# Minibinder designs against a sigma factor 70 region 4 domain

The target was an RNA polymerase sigma factor 70 region 4 type 2 domain-containing protein from Betaproteobacteria.

Target sequence: MHQKQFLAALEACLAALPANTARAFLLREHLGMETGEICKDLGITPTHCWVLLYRARMALRLCLETNWFRK

Starting binder: SLKDIKELRKLVKILRKIKGKNWQDDIQKLAKKIIKVVNKILKAGVSKKTERVIKFILKKLNILRTQKLTYEEAQNLAEQIYYLVMIYFPLPGS

Predicted structure:
């Protein structure tokens, strides 16, 4: 469906992610937090933060390609 | 191509934060600039999946460049463009 809003699809895809994966993405991209701030918030290392952000992006691409772009 | 992706990411970060009295002119000017960068990335060669994303981004950028919008409508489009760029054009270590 060409008319589905991207942001609504993105929210739905984010809800399907593991909680810390979605949270890391939102802290970075919605709130603009730097890696150090995200690490303090989540209790994780910078390396783990980068893994979560990578996982979020890959999962979001798959979800959007399946549920939004295929139409 | 990495240089162009860095520029694209920089410009969409600015786009989502535009505000003030001249926001409409500022968004139109920035949309023109972003379109040029996106077209450079497209001409350098991209996968079919990336080309589809670029076409969607360009459609939204042309709305920002050409149409009279409310600030809320422009912000919604800027957010869509921002997240598409951040999801599909990551940089190493970001």
């Amino acid at each position: 469906m060409h008319q589905k809003q991207f942001l609504a699809a993105l929210e739905a895809c984010l809800a399907a992610l593991p909680a810390n994966t979605a949270r890391a993405f939102l802290l970075r991209e919605h709130l603009g937090m730097e890696t150090g701030e995200i690490c303090k918030d989540l209790g994780i290392t910078p390396t783990h933060c980068w893994v979560l952000l990578y996982r979020a992006r890959m999962a979001l691409r798959l979800c959007l390609e399946t549920n939004w772009f295929r139409k | 191509s990495l240089k162009d992706i860095k520029e694209l990411r920089k410009l969409v970060k600015i786009l989502r934060k535009i505000k003030g009295k001249n926001w409409q002119d500022d968004i139109q000017k920035l949309a023109k600039k972003i379109i040029k960068v996106v077209n450079k990335i497209l001409k350098a060669g991209v996968s079919k999946k990336t080309e589809r994303v670029i076409k969607f981004i360009l459609k939204k950028l042309n709305i920002l460049r050409t149409q009279k919008l409310t600030y809320e409508e422009a912000q919604n489009l800027a957010e869509q463009i921002y997240y598409l760029v951040m999801i599909y054009f990551p940089l190493p270590g970001s």

Every structure and binding outcome described here was computed, and none was measured.

## Helices 3 and 4 of the binder

Y88E+P90D sharply lowered predicted affinity relative to the starting binder, the first template. Y88 in helix 4 had rested against target R61 and F69, while loop residue P90 grazed target R57. Acids near arginines might seem suitable, but no reliable complex emerged, possibly because the aromatic ring was gone.

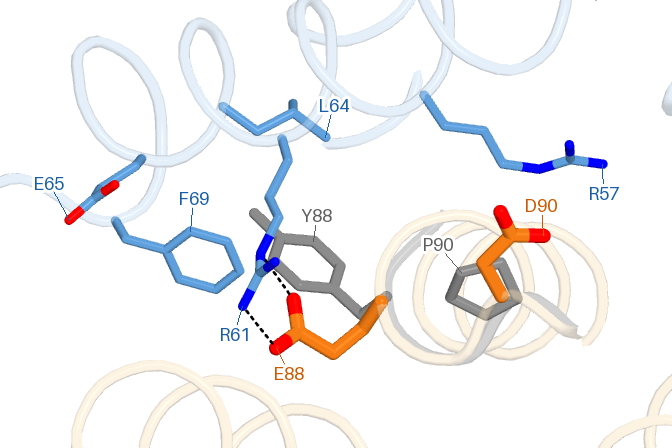
Y88E+P90D near target R57, R61 and F69, with old side chains gray, new ones orange and target residues blue. Only one of the repeated predictions is pictured each time, with dashes for its possible hydrogen bonds; the text goes by what most predictions agree on, which may be fewer bonds.

The predicted effect of R52L+M86I on binding was negative. R52 in helix 3 had leaned on target F69, whereas leucine found no lasting partner. I86 in helix 4 kept methionine's contact with target E29, but binder Y82 stopped packing there.

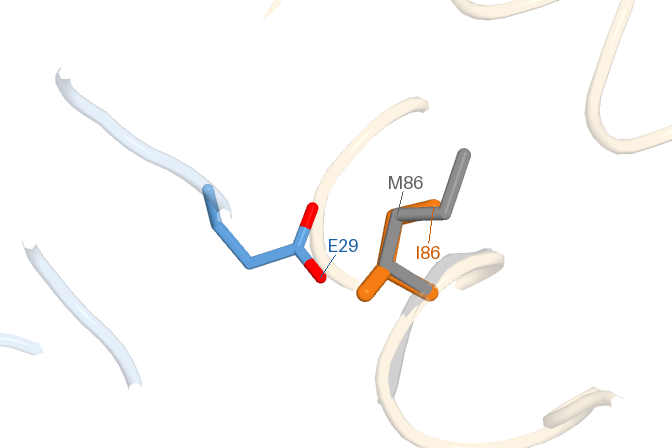
M86I beside target E29.

With V53M+L84S installed, the design was modelled as an inferior binder. M53 in helix 3 still met target F69. L84 in helix 4 had spanned target F6 and F69, but serine only brushed F6, probably leaving this hydrophobic patch underfilled.

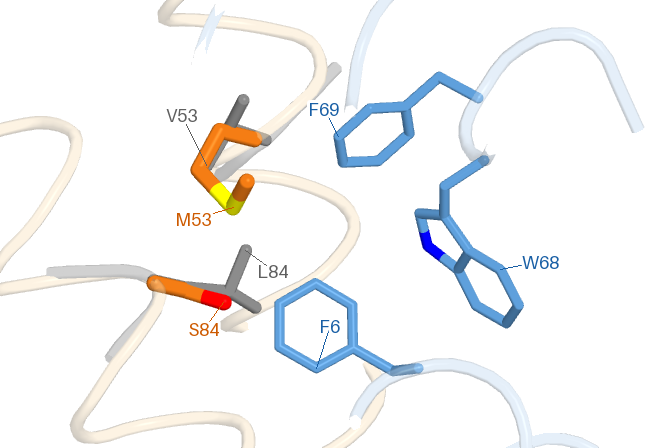
V53M+L84S near target F6, W68 and F69.

Predicted affinity fell steeply after Y82M+L84D, both in helix 4, and no trustworthy placement was found. Methionine could not reproduce the Y82 hydrogen bond to target E29, and aspartate put a charge where leucine had met target F6 and F69. Either could have been costly.

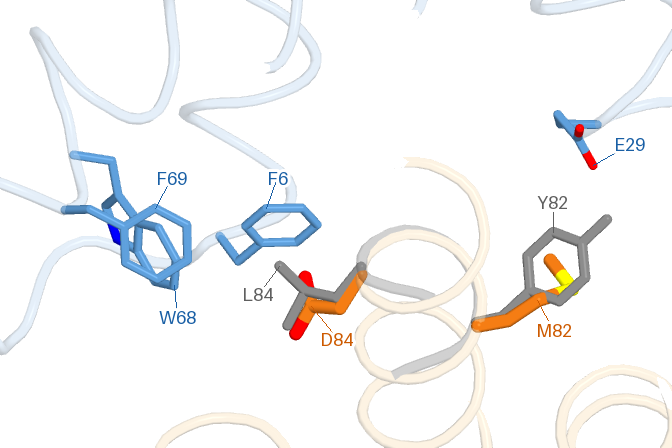
Y82M+L84D laid onto the earlier pose, with target F6, E29 and F69.

## The binder's loop at position 49 and the nearby helices

K49N+Q80L had a negative effect on computed binding. Loop residue K49 had formed a salt bridge with target E65, which neutral asparagine hardly reached. In helix 4, Q80 had lain against target F6 and L7, while leucine met target Q3 and F6.

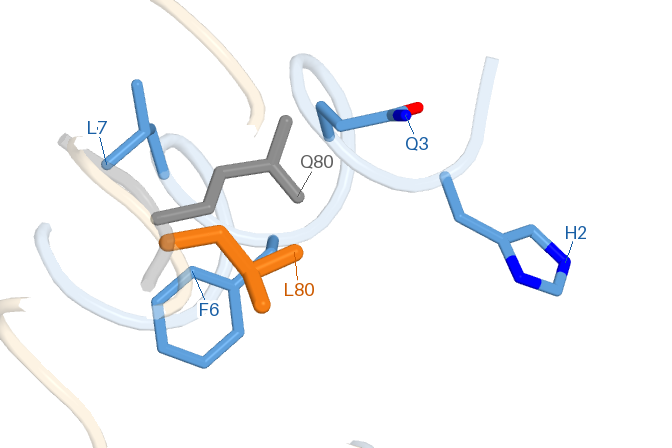
Q80L among target Q3, F6 and L7.

The design carrying K49Q+Y82N was predicted to be a weaker binder. Neither new residue held a target contact, and asparagine was probably too short to replace Y82 at target E29. New salt bridges from binder R9 to target E29 and binder R52 to target E65 did not compensate.

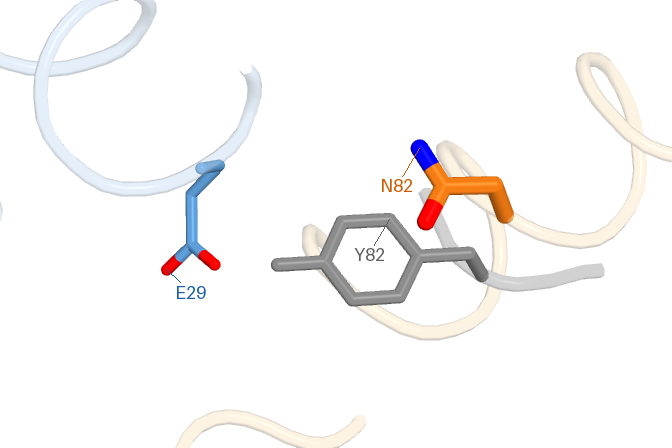
Y82N beside target E29.

Predicted affinity rose greatly with I14K+F56Y, and this design became the template. Position 14 in helix 1 had no steady contact before or after. In helix 3, F56 had touched target W68, and tyrosine engaged both W68 and F69. Binder Y88 traded its contact with target F69 for a hydrogen bond to target E65, and the binder's K49 salt bridge disappeared. Broader aromatic packing plausibly helped, although I14K may have contributed indirectly.

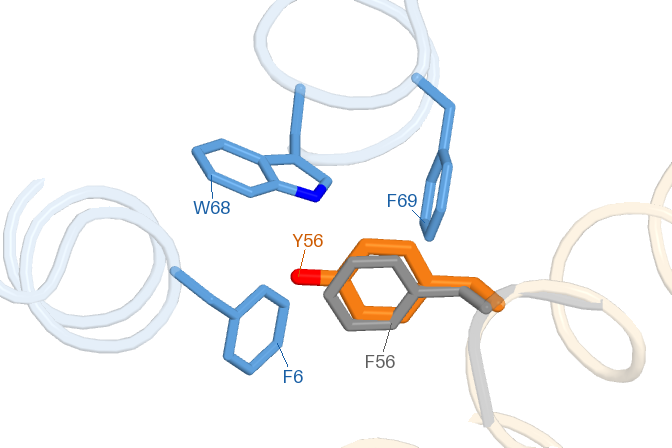
F56Y near target F6, W68 and F69.

The computed effect of K49I+M86I was strongly negative, leaving no dependable complex. K49 had by then only skimmed target E65, while M86 lay against target E29 and made a backbone hydrogen bond to target R57. Branched isoleucine may fit poorly at 86, though it was never tested alone.

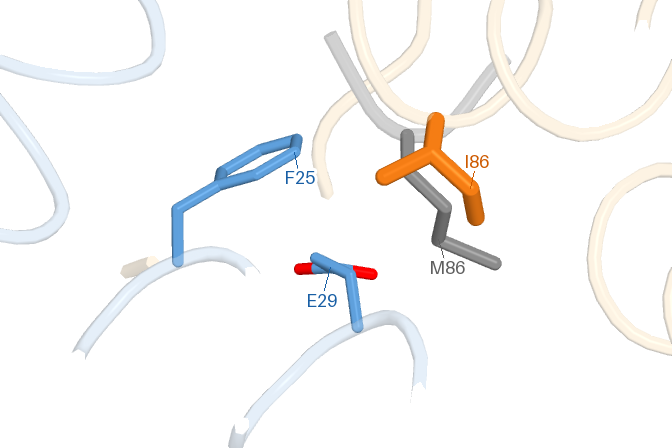
M86I near target F25 and E29.

## Around target R57, R61 and F69

With L84R+Y88E, the model predicted a far inferior binder. R84 gained a salt bridge to target E65 and kept target F69, but lost leucine's contact with target F6. E88 paired with target R61, giving up tyrosine's hydrogen bond to target E65. Binder R52 and V53 both left target F69, so the ion pairs apparently could not replace hydrophobic packing.

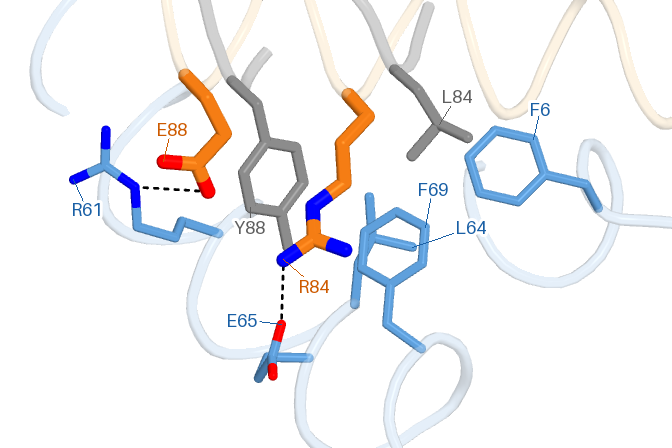
L84R+Y88E among target F6, R61, E65 and F69.

Expected affinity dropped sharply following V53A+Y56L, and the binder could not be placed with confidence. These helix 3 residues had covered target F69, with Y56 also on target W68. Shrinking both probably left too little surface against the rings.

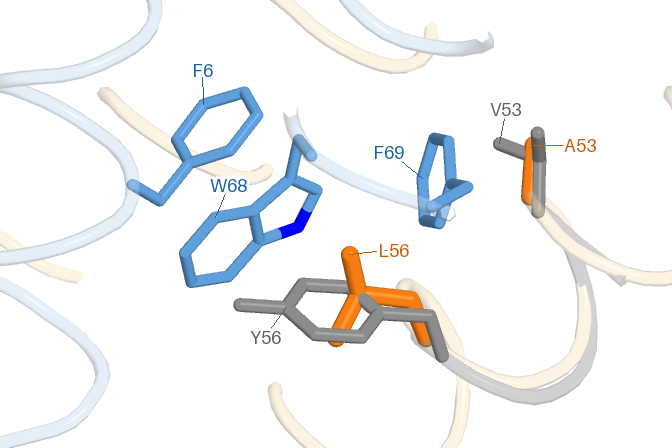
V53A+Y56L near target W68 and F69.

K49T+P90A had a large negative effect on predicted binding. K49 had been at the fringe of target E65, and P90 against target R57. The binder moved to a different pose, with T49 on target L27 and D41 and the A90 backbone hydrogen-bonded to target R23. Proline's rigidity may have mattered, but the contacts did not explain the move.

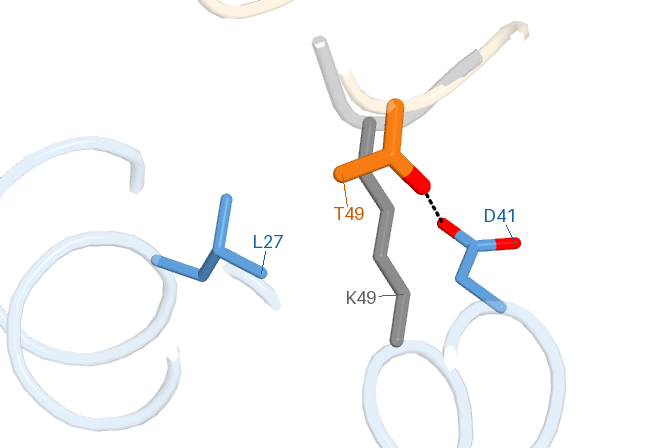
K49T by target L27 and D41, with the old binder laid onto the new pose.

## From target F6 and L7 to E29 and H30

N76E+Y82Q, both in helix 4, gave a much poorer binder in the model. N76 had rested on target K4, but glutamate only grazed target Q5 and L7. Y82 had hydrogen-bonded to both the side chain and backbone of target E29, which glutamine scarcely touched. Binder R16 and Y83 also lost their hold on target E29, suggesting that this whole patch had loosened.

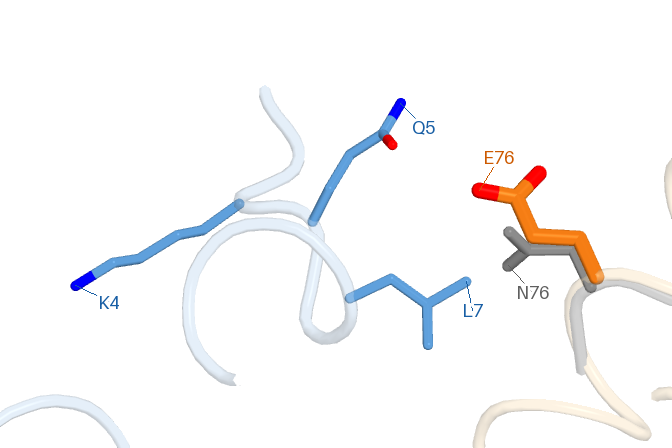
N76E near target K4, Q5 and L7.

Computed affinity decreased greatly after R16F+Q80Y, with no credible pose. Phenylalanine could not make the hydrogen bond from R16 in helix 1 to the backbone of target E29. Tyrosine may also have crowded target F6 and L7, where glutamine had fitted.

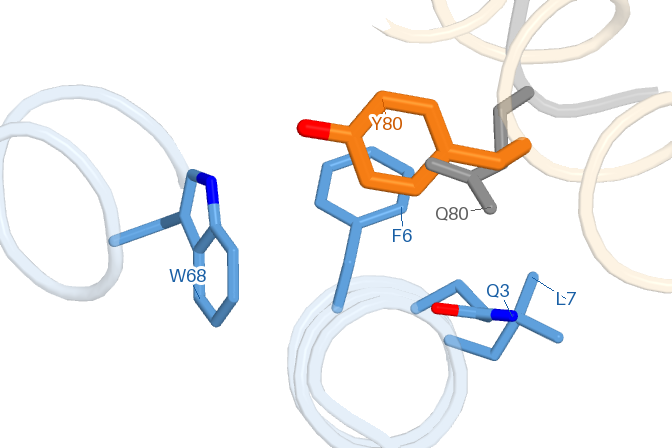
Q80Y near target F6, L7 and W68.

The modelled effect of L2K+Y83F was negative. Position 2 in helix 1 stayed off the target. F83 in helix 4 retained tyrosine's packing with target L10, F25 and E29 but lost its hydrogen bond to target H30, making the missing hydroxyl the likelier cause.

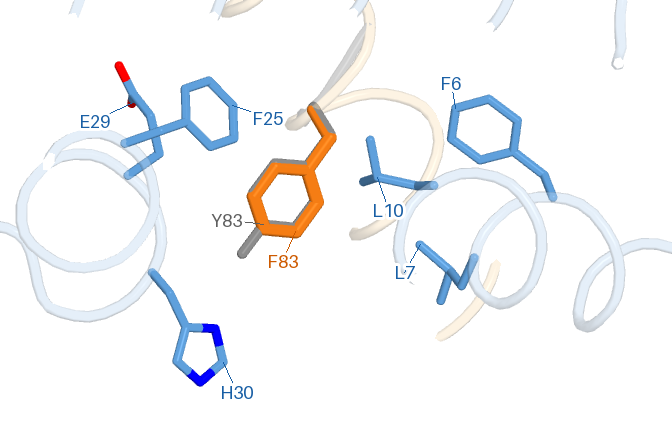
Y83F among target L10, F25, E29 and H30.

## The target's E65 and its aromatic surface

With R52H+Q80E installed, the design was predicted to be a superior binder and became the template. R52 had contacted target F69 and K71, whereas histidine kept F69 and hydrogen-bonded to target E65. E80 retained target F6 but released L7, which binder Y83 picked up. Binder Y56 gained a hydrogen bond to target W68. These gains seemingly outweighed the hydrogen bonds lost by binder R16 and M86.

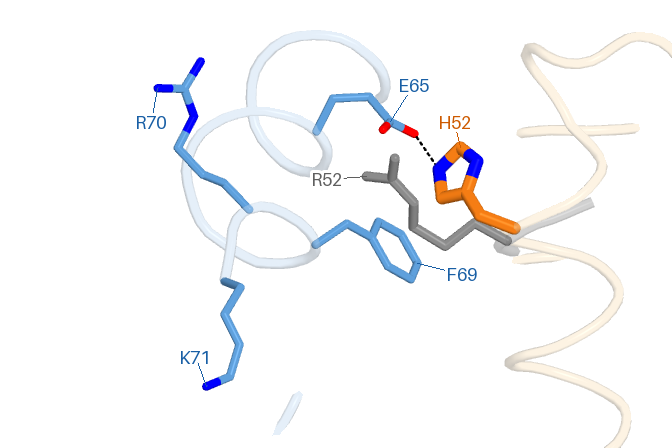
R52H near target E65, F69 and K71.

Predicted affinity fell far below the template's with E80D+S94V, and no convincing complex formed. Aspartate may have been too short to reach target F6 as glutamate had. The terminal S94 had bonded to target R57 through its backbone, which valine also offers, so the contacts left its role unexplained.

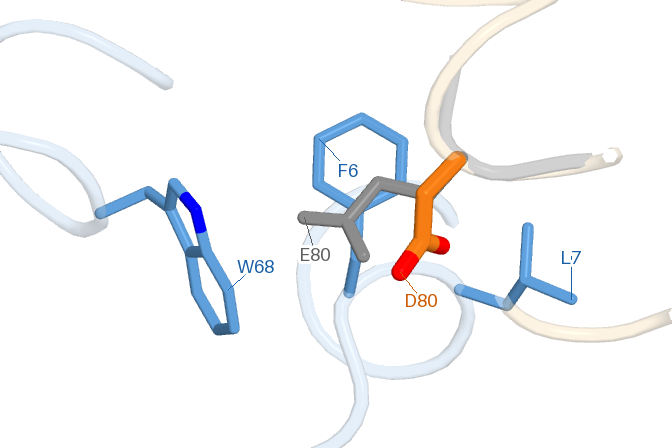
E80D laid onto the earlier pose, with target F6, L7 and W68.

V53L+Y83S had a negative effect on expected binding. Leucine met target F69 more loosely than valine had, and binder H52 lost target E65 and F69. Y83 had contacted target F6, L7, L10, F25, E29 and H30, but serine kept only F6, presumably leaving a hollow.

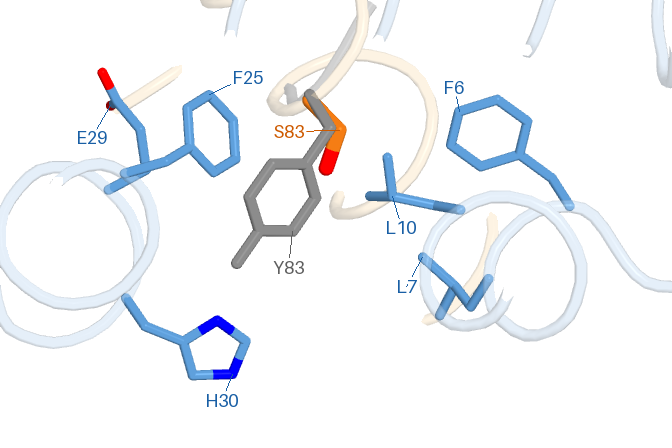
Y83S among target F6, L10, F25, E29 and H30.

## What the target wants from a binder

The best design carried I14K+R52H+F56Y+Q80E. It had a confidently modelled interface and was predicted to bind far better than the start.

Final binder: SLKDIKELRKLVKKLRKIKGKNWQDDIQKLAKKIIKVVNKILKAGVSKKTEHVIKYILKKLNILRTQKLTYEEAQNLAEEIYYLVMIYFPLPGS

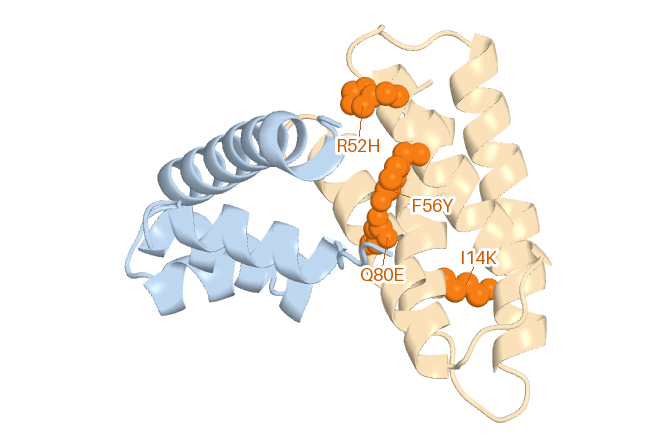
The final complex, with the target pale blue, the binder pale orange and side chains that differ from the start as orange spheres.

Mutations always came in pairs, so preferences at single positions remain inferences. The predictions favored binder helix 4 as the core of the interface, with tyrosines supplying both a ring and a hydroxyl: Y82 at target E29, Y83 across target L10 and F25 to H30, and Y88 at target R61 and E65. They also favored hydrophobic side chains alongside these, with binder L84 on target F6 and F69 and flexible M86 at target E29. Binder I87, never varied, covered target F25 and L60.

On helix 3, the predictions favored compact V53 and aromatic H52 and Y56 around target F69, with hydrogen bonds to target E65 and W68. Binder position 80, beside target F6, did best with glutamate or glutamine, and P90 was worth keeping near target R57. The binder's K49 salt bridge and R16 hydrogen bond were dispensable, although every design that replaced either residue fared worse.

The predictions argued against polar or charged residues at binder position 84, glutamate at 88, smaller side chains at 56, 82 or 83, and new salt bridges gained at the expense of packing.